Researcher: The target is subunit IIB of a PTS sugar transporter from an unclassified Anaerolineae bacterium, possibly just one domain of the protein. The binder is an antibody Fv.

Target sequence: MEIKTACGAGQGSSLVLRMWTEDVVKEMGIEARVESMDVSAARSAKCDLVLTSKALVEVVSSPNHETRWVTNYIDKVSIREQLEAFCDGHGISYKKKGE

Starting Fv: VH: EVQLVQSGAEVKKPGASVKVSCKASGYDFTGGLLYWVRQAPGQGLEWIGEIIPVINEKNFNEKFKSRATLTVDTSTSTAYLELSSLRSEDTAVYYCARYSNFKYWGQGTLVTVSS VL: DIQMTQSPSSLSASVGDRVTITCKASQNINLLLAWFQQKPGKAPKGLIRSASTLLSGVPSRFSGSGSGTDFTLTISSLQPEDFATYYCQQHSSFPYTFGQGTKVEIK

Here is the predicted structure of the unmutated complex.
């Protein structure tokens, strides 16, 4: 699956969210490509999921992808909750916390 | 209730600048995005550009990029469009709008450029 | 720039008529199209986003369809308040261009 991260300048970069999201994807044992991208590019991106912030969710939402937002870019719990919800909605199996 | 209230009509001479304000209320101004559109008398709609307040990111129609400045003041929940080097063809009603919801537009600001 | 071409540029219709307006994009914009209504002296009002999603408070007689390059706005039974100019706008790439408009007039 294809996951894009888009964040605001005040939160550092989409790189930080990308790195944490990659960690969570590995811990969940799911096959995904995670890339960071600019907010403007995320609006038209064709992918499975865009992860963003609450402030940007309306900006990046599009029929070209599912959009979810996290409360904290450095909080793996927030990221995992959104990835679990996405996987559950699409019938994708994953490893539970603590394996 | 979401509202976008714009500044009043302006009359300018060619070569001058104009600054139109758009005051937002009823939502978190730092969330979402505002864009600007203009309409010359009897003509269609033309997209000028946009600003994303939380990251201060701006995107422009290249036609306006050299003359247009988009800013925000988050303490007053106000967005601004400044257009410099005005010409008679810049005579138009200028609108601000909230991007993702398109339901909310400012009332428009008529800018008349004449000698 | 993506060119948006509306057809017709104007039409005359009676209350109760079914009205169809088309919008053609010069390249694939997927579903990234919005429809607007504008009455004289008023700001535009959004009707539809993402080609077919009706905005809240918009009457159900309005509907949108299409994808890719060809899009349609339909008013199933025209009402007196629907006499206005209608615009499409693409949100696929900058600049976010509008169609030239379609004026719906009373017959």
């Amino acid at each position: 699956m294809e996951i894009k991260t888009a964040c605001g300048a005040g939160q550092g970069s989409s790189l930080v969210l990308r790195m944490w999201t990659e960690d969570v994807v590995k811990e969940m044992g799911i096959e995904a490509r995670v890339e960071s991208m600019d907010v403007s590019a995320a609006r038209s991106a064709k992918c499975d999921l865009v992860l963003t912030s609450k402030a940007l969710v309306e900006v990046v939402s599009s029929p070209n992808h599912e959009t979810r937002w996290v409360t904290n870019y450095i909080d793996k719990v927030s990221i995992r909750e959104q990835l679990e919800a996405f996987c559950d909605g699409h019938g994708i199996s994953y490893k539970k916390k603590g394996e | 209730e979401v509202q976008l209230v714009q500044s009043g009509a302006e009359v300018k001479k060619p070569g001058a600048s104009v600054k139109v304000s758009c005051k937002a209320s009823g939502y978190d101004f730092t969330g979402g995005l505002l864009y600007w559109v203009r309409q010359a008398p009897g003509q269609g709609l033309e997209w000028i550009g946009e600003i994303i307040p939380v990251i201060n990111e701006k995107n422009f129609n290249e036609k306006f990029k050299s003359r247009a400045t988009l800013t925000v003041d988050t303490s007053t929940s106000t967005a601004y469009l400044e257009l410099s080097s005005l010409r008679s063809e810049d005579t138009a009603v200028y609108y601000c709008a909230r991007y993702s919801n398109f339901k909310y537009w400012g009332q428009g600001t008529l800018v008349t450029v004449s000698s | 720039d993506i060119q948006m071409t509306q057809s017709p540029s104007s039409l005359s219709a009676s209350v109760g008529d079914r009205v169809t307006i088309t919008c053609k994009a010069s390249q694939n914009i997927n579903l990234l199209l919005a429809w607007f209504q504008q009455k004289p002296g008023k700001a535009p009002k959004g009707l539809i986003r993402s080609a077919s999603t009706l905005l809240s408070g918009v009457p159900s007689r309005f509907s949108g369809s299409g994808s890719g390059t060809d899009f349609t706005l339909t008013i199933s039974s025209l009402q007196p308040e629907d006499f206005a100019t209608y615009y499409c706008q693409q949100h696929s790439s900058f600049p976010y261009t509008f169609g030239q408009g379609t004026k719906v007039e009373i017959k």

What site does it cover?

Modeller: A patch of helices and adjoining loops. With each chain numbered sequentially, VH Glu50 and Arg98 form salt bridges with target Arg43 and Glu58. VH Leu33, Ile52 and Val54 cover the target's hydrophobic Ala55, Leu56 and Val59, while VL gathers around target Pro63. All structures and outcomes here come from a structure prediction model, with no experimental check.

Researcher: The first trial is VH S100Y, in CDR-H3. What happens?

Modeller: It ranks better than the starting design. Ser100 donates a hydrogen bond to target Glu58. Tyrosine gives that up, but lies against Glu58 and also reaches target Ser61, so the broader contact probably outweighs the lost bond. This becomes the parent sequence, against which mutations are judged until another ranks better.

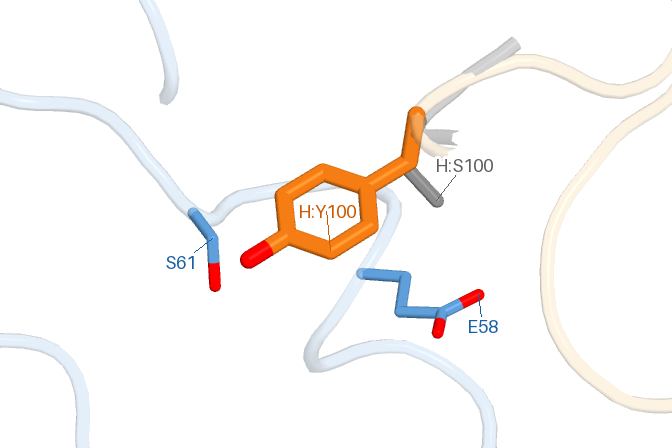
VH S100Y beside target Glu58 and Ser61, with the old side chain gray, the new one orange and target residues blue. In every panel, a dashed line is a polar contact in that particular model; the description keeps to bonds found in a majority of the models.

Researcher: And VH Y100A at the same position?

Modeller: That is predicted to weaken binding greatly, and the model cannot place the Fv reliably. Alanine has neither tyrosine's ring to cover target Glu58 and Ser61 nor serine's hydroxyl to bond with Glu58, which may explain it. Tyr100 stays.

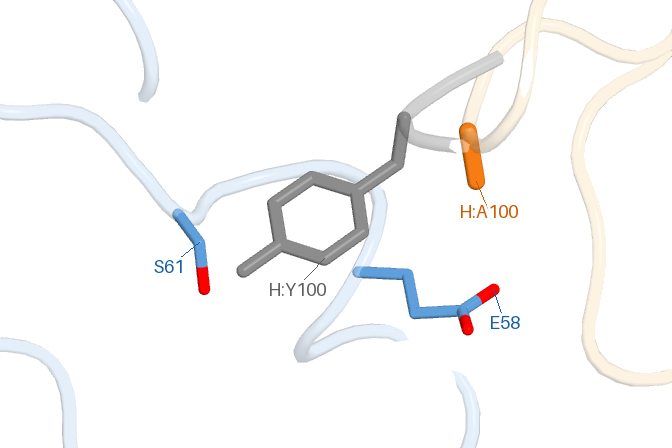
VH Y100A with target Glu58 and Ser61.

Researcher: What about VH R98K, also in CDR-H3?

Modeller: The ranking is essentially unchanged. Arg98 forms a salt bridge with target Glu58, whereas lysine only grazes it. The close pairing therefore seems dispensable, perhaps because a positive charge remains nearby. The parent sequence keeps arginine.

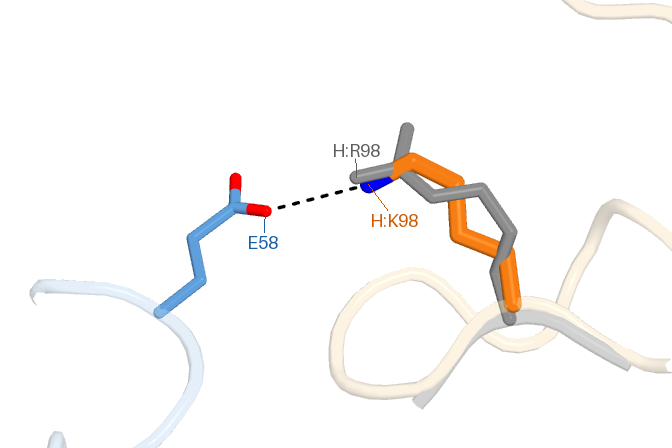
VH R98K with target Glu58.

Researcher: How does VH R98Y compare?

Modeller: It ranks far worse, with no dependable bound structure. Tyrosine removes the charge facing target Glu58 and replaces a flexible chain with a rigid ring. Since lysine is tolerated, either charge or shape could be responsible. The mutation is dropped.

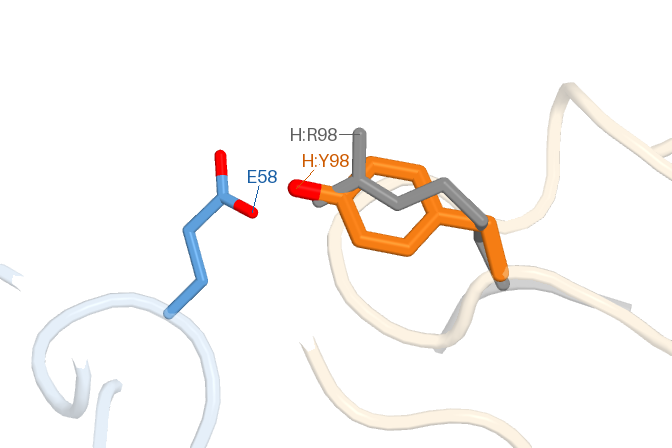
VH R98Y overlaid on the parent's pose, with target Glu58.

Researcher: What does VL F94T do in CDR-L3?

Modeller: It is predicted to weaken binding. Phe94 rests against target Ser40, while threonine makes no lasting contact with the target. It is probably too short to span the gap, even though its hydroxyl could in principle pair with a serine. Phe94 remains.

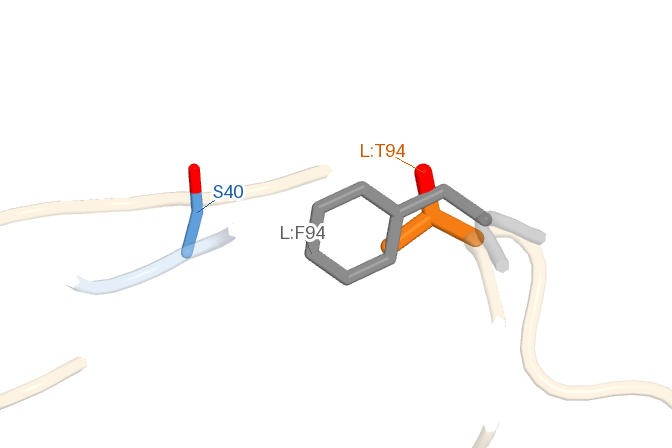
VL F94T with target Ser40.

Researcher: Take VH Y99M/VL Y96M, one mutation in each CDR3.

Modeller: The pair ranks far worse and is not kept. In the parent sequence, VH Tyr99 contacts target Arg43 and Val59, and VL Tyr96 both touches Arg43 and hydrogen-bonds to it. The variant's placement is uncertain. Methionine lacks the ring and hydroxyl that suit an arginine partner, a plausible cause, though the two mutations cannot be separated.

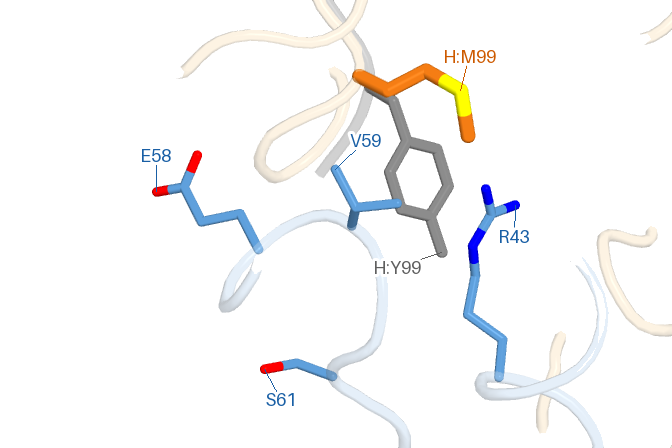
VH Y99M overlaid on the parent's pose, with target Arg43, Glu58, Val59 and Ser61.

Researcher: What comes of VH I55F/VL L31M?

Modeller: Predicted binding is much weaker, and no convincing complex emerges. VH Ile55 in CDR-H2 fits against target Gly8 and Val39, and VL Leu31 in CDR-L1 against target Pro63. Both replacements remain hydrophobic, so shape may be the issue, but either could be responsible. Neither is carried forward.

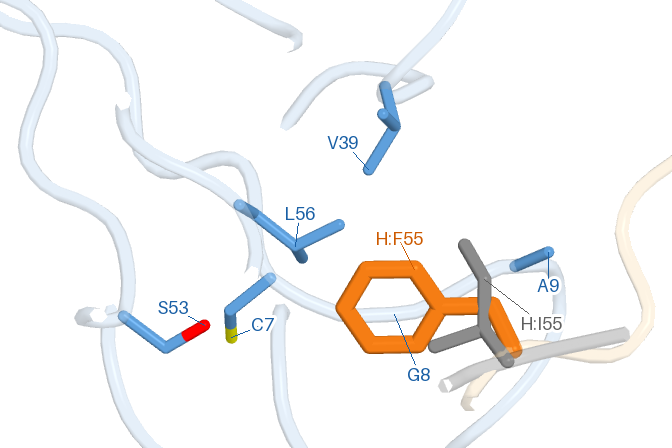
VH I55F overlaid on the parent's pose, with target residues including Gly8, Ala9 and Val39.

Researcher: And VH G31H/E57Q, in CDR-H1 and CDR-H2?

Modeller: Together they are predicted to strengthen binding greatly. Gly31 hardly reaches target Ala55, whereas histidine lies against Lys54 and Ala55. Glu57 only skims target Ala9, Val39 and Ser40 in the parent sequence, but glutamine hydrogen-bonds to Asp38 and Ser40. VH Asn59 also gains a hydrogen bond to Ser40.

Histidine adds surface where there was no side chain, and glutamine plausibly swaps repulsion from Asp38 for a hydrogen bond donor. The credit belongs to the pair, and both enter the parent sequence.

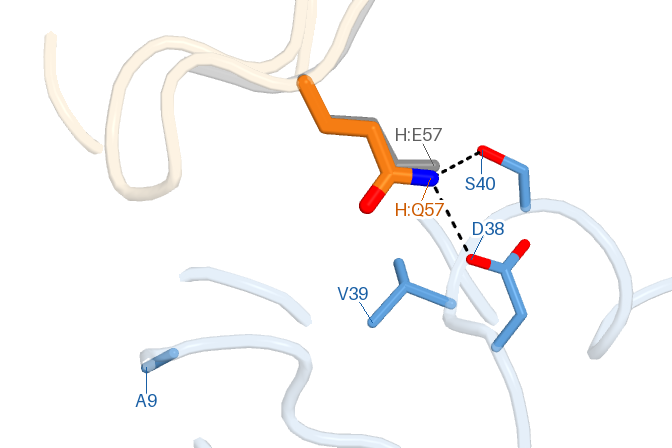
VH E57Q with target Ala9, Asp38, Val39 and Ser40.

Researcher: How does VL N30D fare in CDR-L1?

Modeller: It ranks better. Asn30 sits at the edge of contact with target Lys46 and Asn64. Aspartate, nearly the same shape but negatively charged, forms a salt bridge with Lys46 and settles against Asn64 with a hydrogen bond. VL Tyr96 loses its packing against target Arg43, but the charge pairing apparently more than compensates. Asp30 joins the parent sequence.

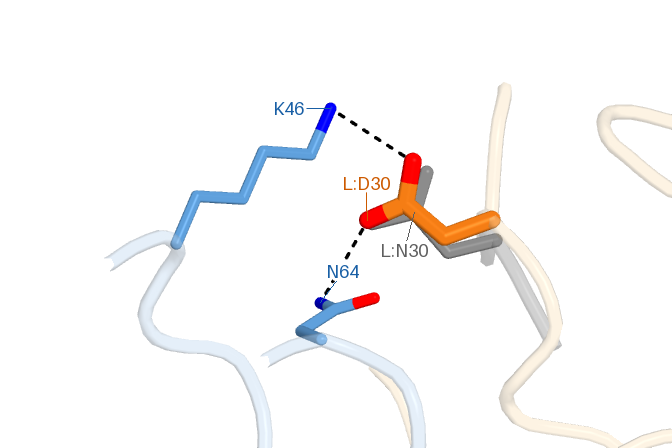
VL N30D with target Lys46 and Asn64.

Researcher: What about VL S92T, in CDR-L3?

Modeller: Predicted binding stays about level. Serine and threonine both just brush target Ser44, so the extra methyl group seems to find nothing useful. Ser92 is retained.

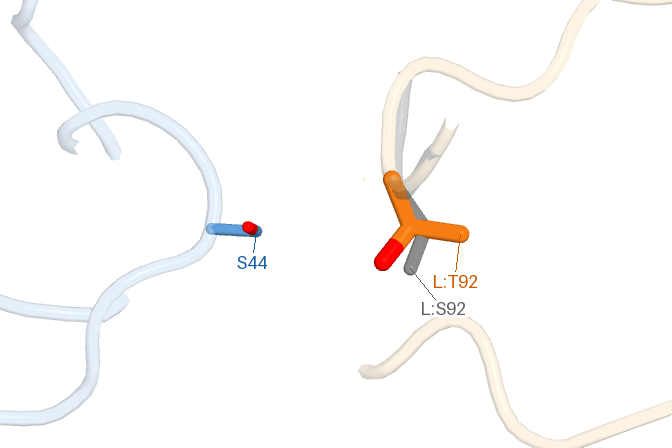
VL S92T with target Ser44.

Researcher: And VL S92N?

Modeller: It ranks about the same as the parent sequence, which stands. The amide offers other ways to hydrogen-bond, yet contact with target Ser44 remains marginal. This position appears peripheral, accepting any of these small polar residues.

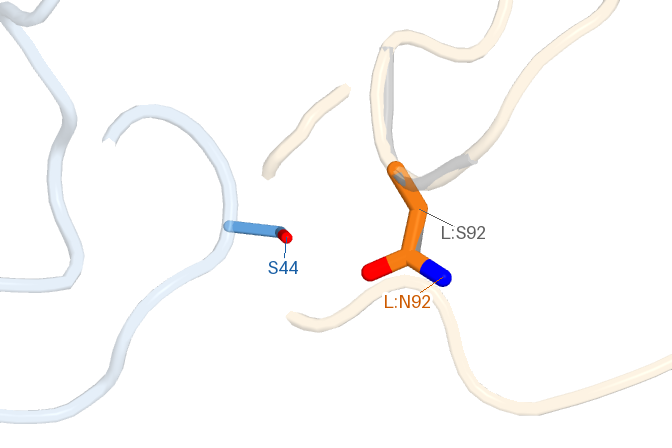
VL S92N with target Ser44.

Researcher: What is the result for VH H31W/Y100L?

Modeller: A far worse ranking, without a trustworthy pose. His31 contacts target Lys54 and Ala55, and Tyr100 contacts Glu58 and Ser61. Tryptophan may be too bulky, and leucine, like alanine, lacks both ring and hydroxyl. This trial cannot apportion the loss, and both mutations are discarded.

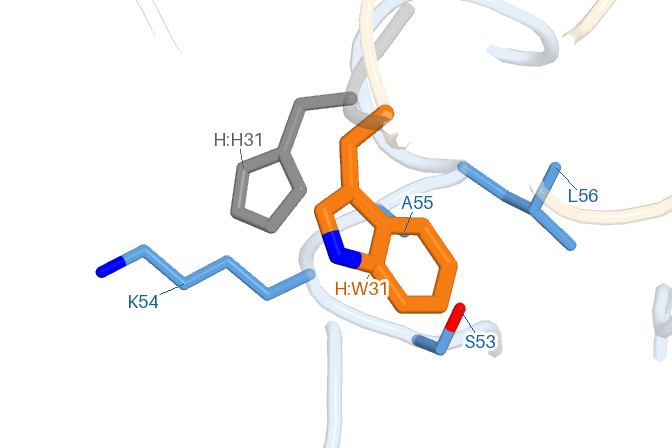
VH H31W overlaid on the parent's pose, with target Ser53, Lys54, Ala55 and Leu56.

Researcher: Consider VL L32R, in CDR-L1.

Modeller: It is predicted to weaken binding sharply. Leu32 nestles against target Ser44 and Pro63, and with arginine the model finds no reliable arrangement. A long, positive side chain probably suits neither that close packing nor the nearby target Arg43 and Lys46. Leucine stays.

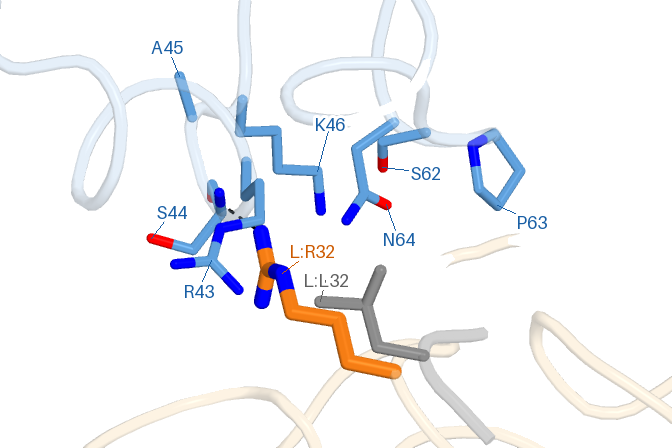
VL L32R with target residues including Arg43, Ser44, Lys46 and Pro63.

Researcher: What does VH L33Q do in CDR-H1?

Modeller: It ranks worse and is not adopted. Glutamine keeps leucine's contact with target Val59 and adds a hydrogen bond to target Arg43. VH Tyr99 also gains a hydrogen bond to Arg43, and VL Leu32 now touches it, but VH Glu50 loses its salt bridge there. The new bonds may not repay that loss, or the cost of a polar group beside valine.

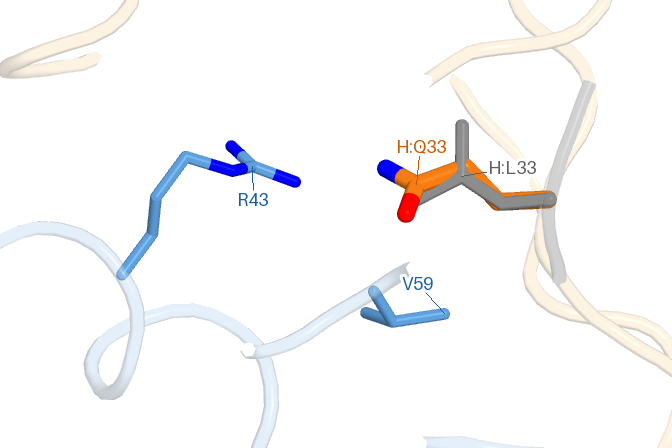
VH L33Q with target Arg43 and Val59.

Researcher: And VH G32L/VL S50R?

Modeller: Binding is predicted to weaken greatly, and the pose becomes uncertain. VH Gly32 in CDR-H1 makes a backbone-to-backbone hydrogen bond with target Ala55, and VL Ser50 in CDR-L2 sits against target Pro63. Larger side chains could crowd either close approach, though the trial isolates neither. The parent sequence is unchanged.

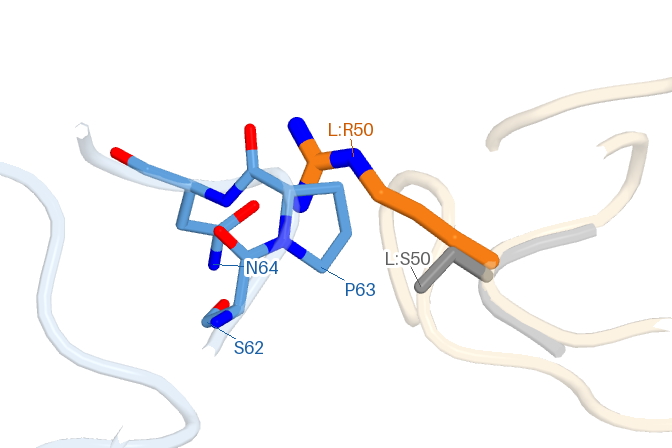
VL S50R overlaid on the parent's pose, with target Ser62, Pro63 and Asn64.

Researcher: Which design is best overall?

Modeller: The one carrying VH G31H/E57Q/S100Y and VL N30D. It ranks far better than the start, and its interface is predicted with confidence.

Final Fv: VH: EVQLVQSGAEVKKPGASVKVSCKASGYDFTHGLLYWVRQAPGQGLEWIGEIIPVINQKNFNEKFKSRATLTVDTSTSTAYLELSSLRSEDTAVYYCARYYNFKYWGQGTLVTVSS VL: DIQMTQSPSSLSASVGDRVTITCKASQNIDLLLAWFQQKPGKAPKGLIRSASTLLSGVPSRFSGSGSGTDFTLTISSLQPEDFATYYCQQHSSFPYTFGQGTKVEIK

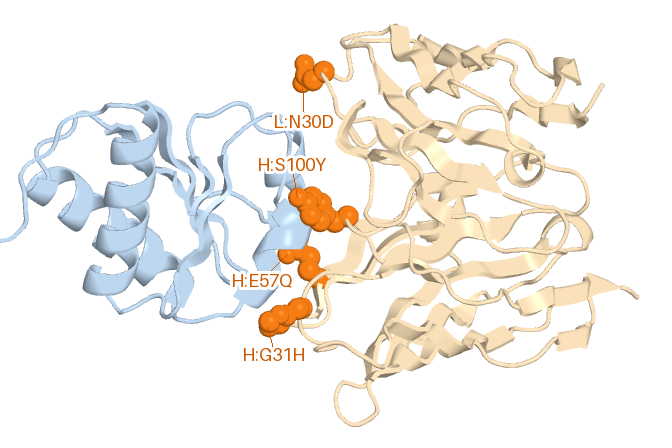
The whole final complex, with the target pale blue, the binder pale orange and side chains that differ from the start as orange spheres.

Researcher: So what does this target want from a binder?

Modeller: The predictions favor close packing supported by matched charges. Around target Arg43, that means acidic VH Glu50 with VH Tyr99 and VL Tyr96. Target Glu58 suits a tyrosine at VH 100 and a basic residue at VH 98, while target Lys46 and Asn64 suit aspartate at VL 30. Neutral VH Gln57 facing target Asp38 and Ser40, and VH His31 against target Lys54 and Ala55, are favored as a pair.

The modelled packing comes from aliphatic VH Leu33, Ile52, Val54 and Ile55 over target Val39, Ala55, Leu56 and Val59, from VL Leu31 and Leu32 at target Pro63, and from the ring of VL Phe94 at target Ser40. VL 92 offers some freedom.

The predictions argue against tyrosine at VH 98, alanine at VH 100, threonine at VL 94 and arginine at VL 32, and against enlarging VH Gly32 and VL Ser50 together. They also disfavor glutamine at VH 33, where extra hydrogen bonds come with the loss of the salt bridge to target Arg43.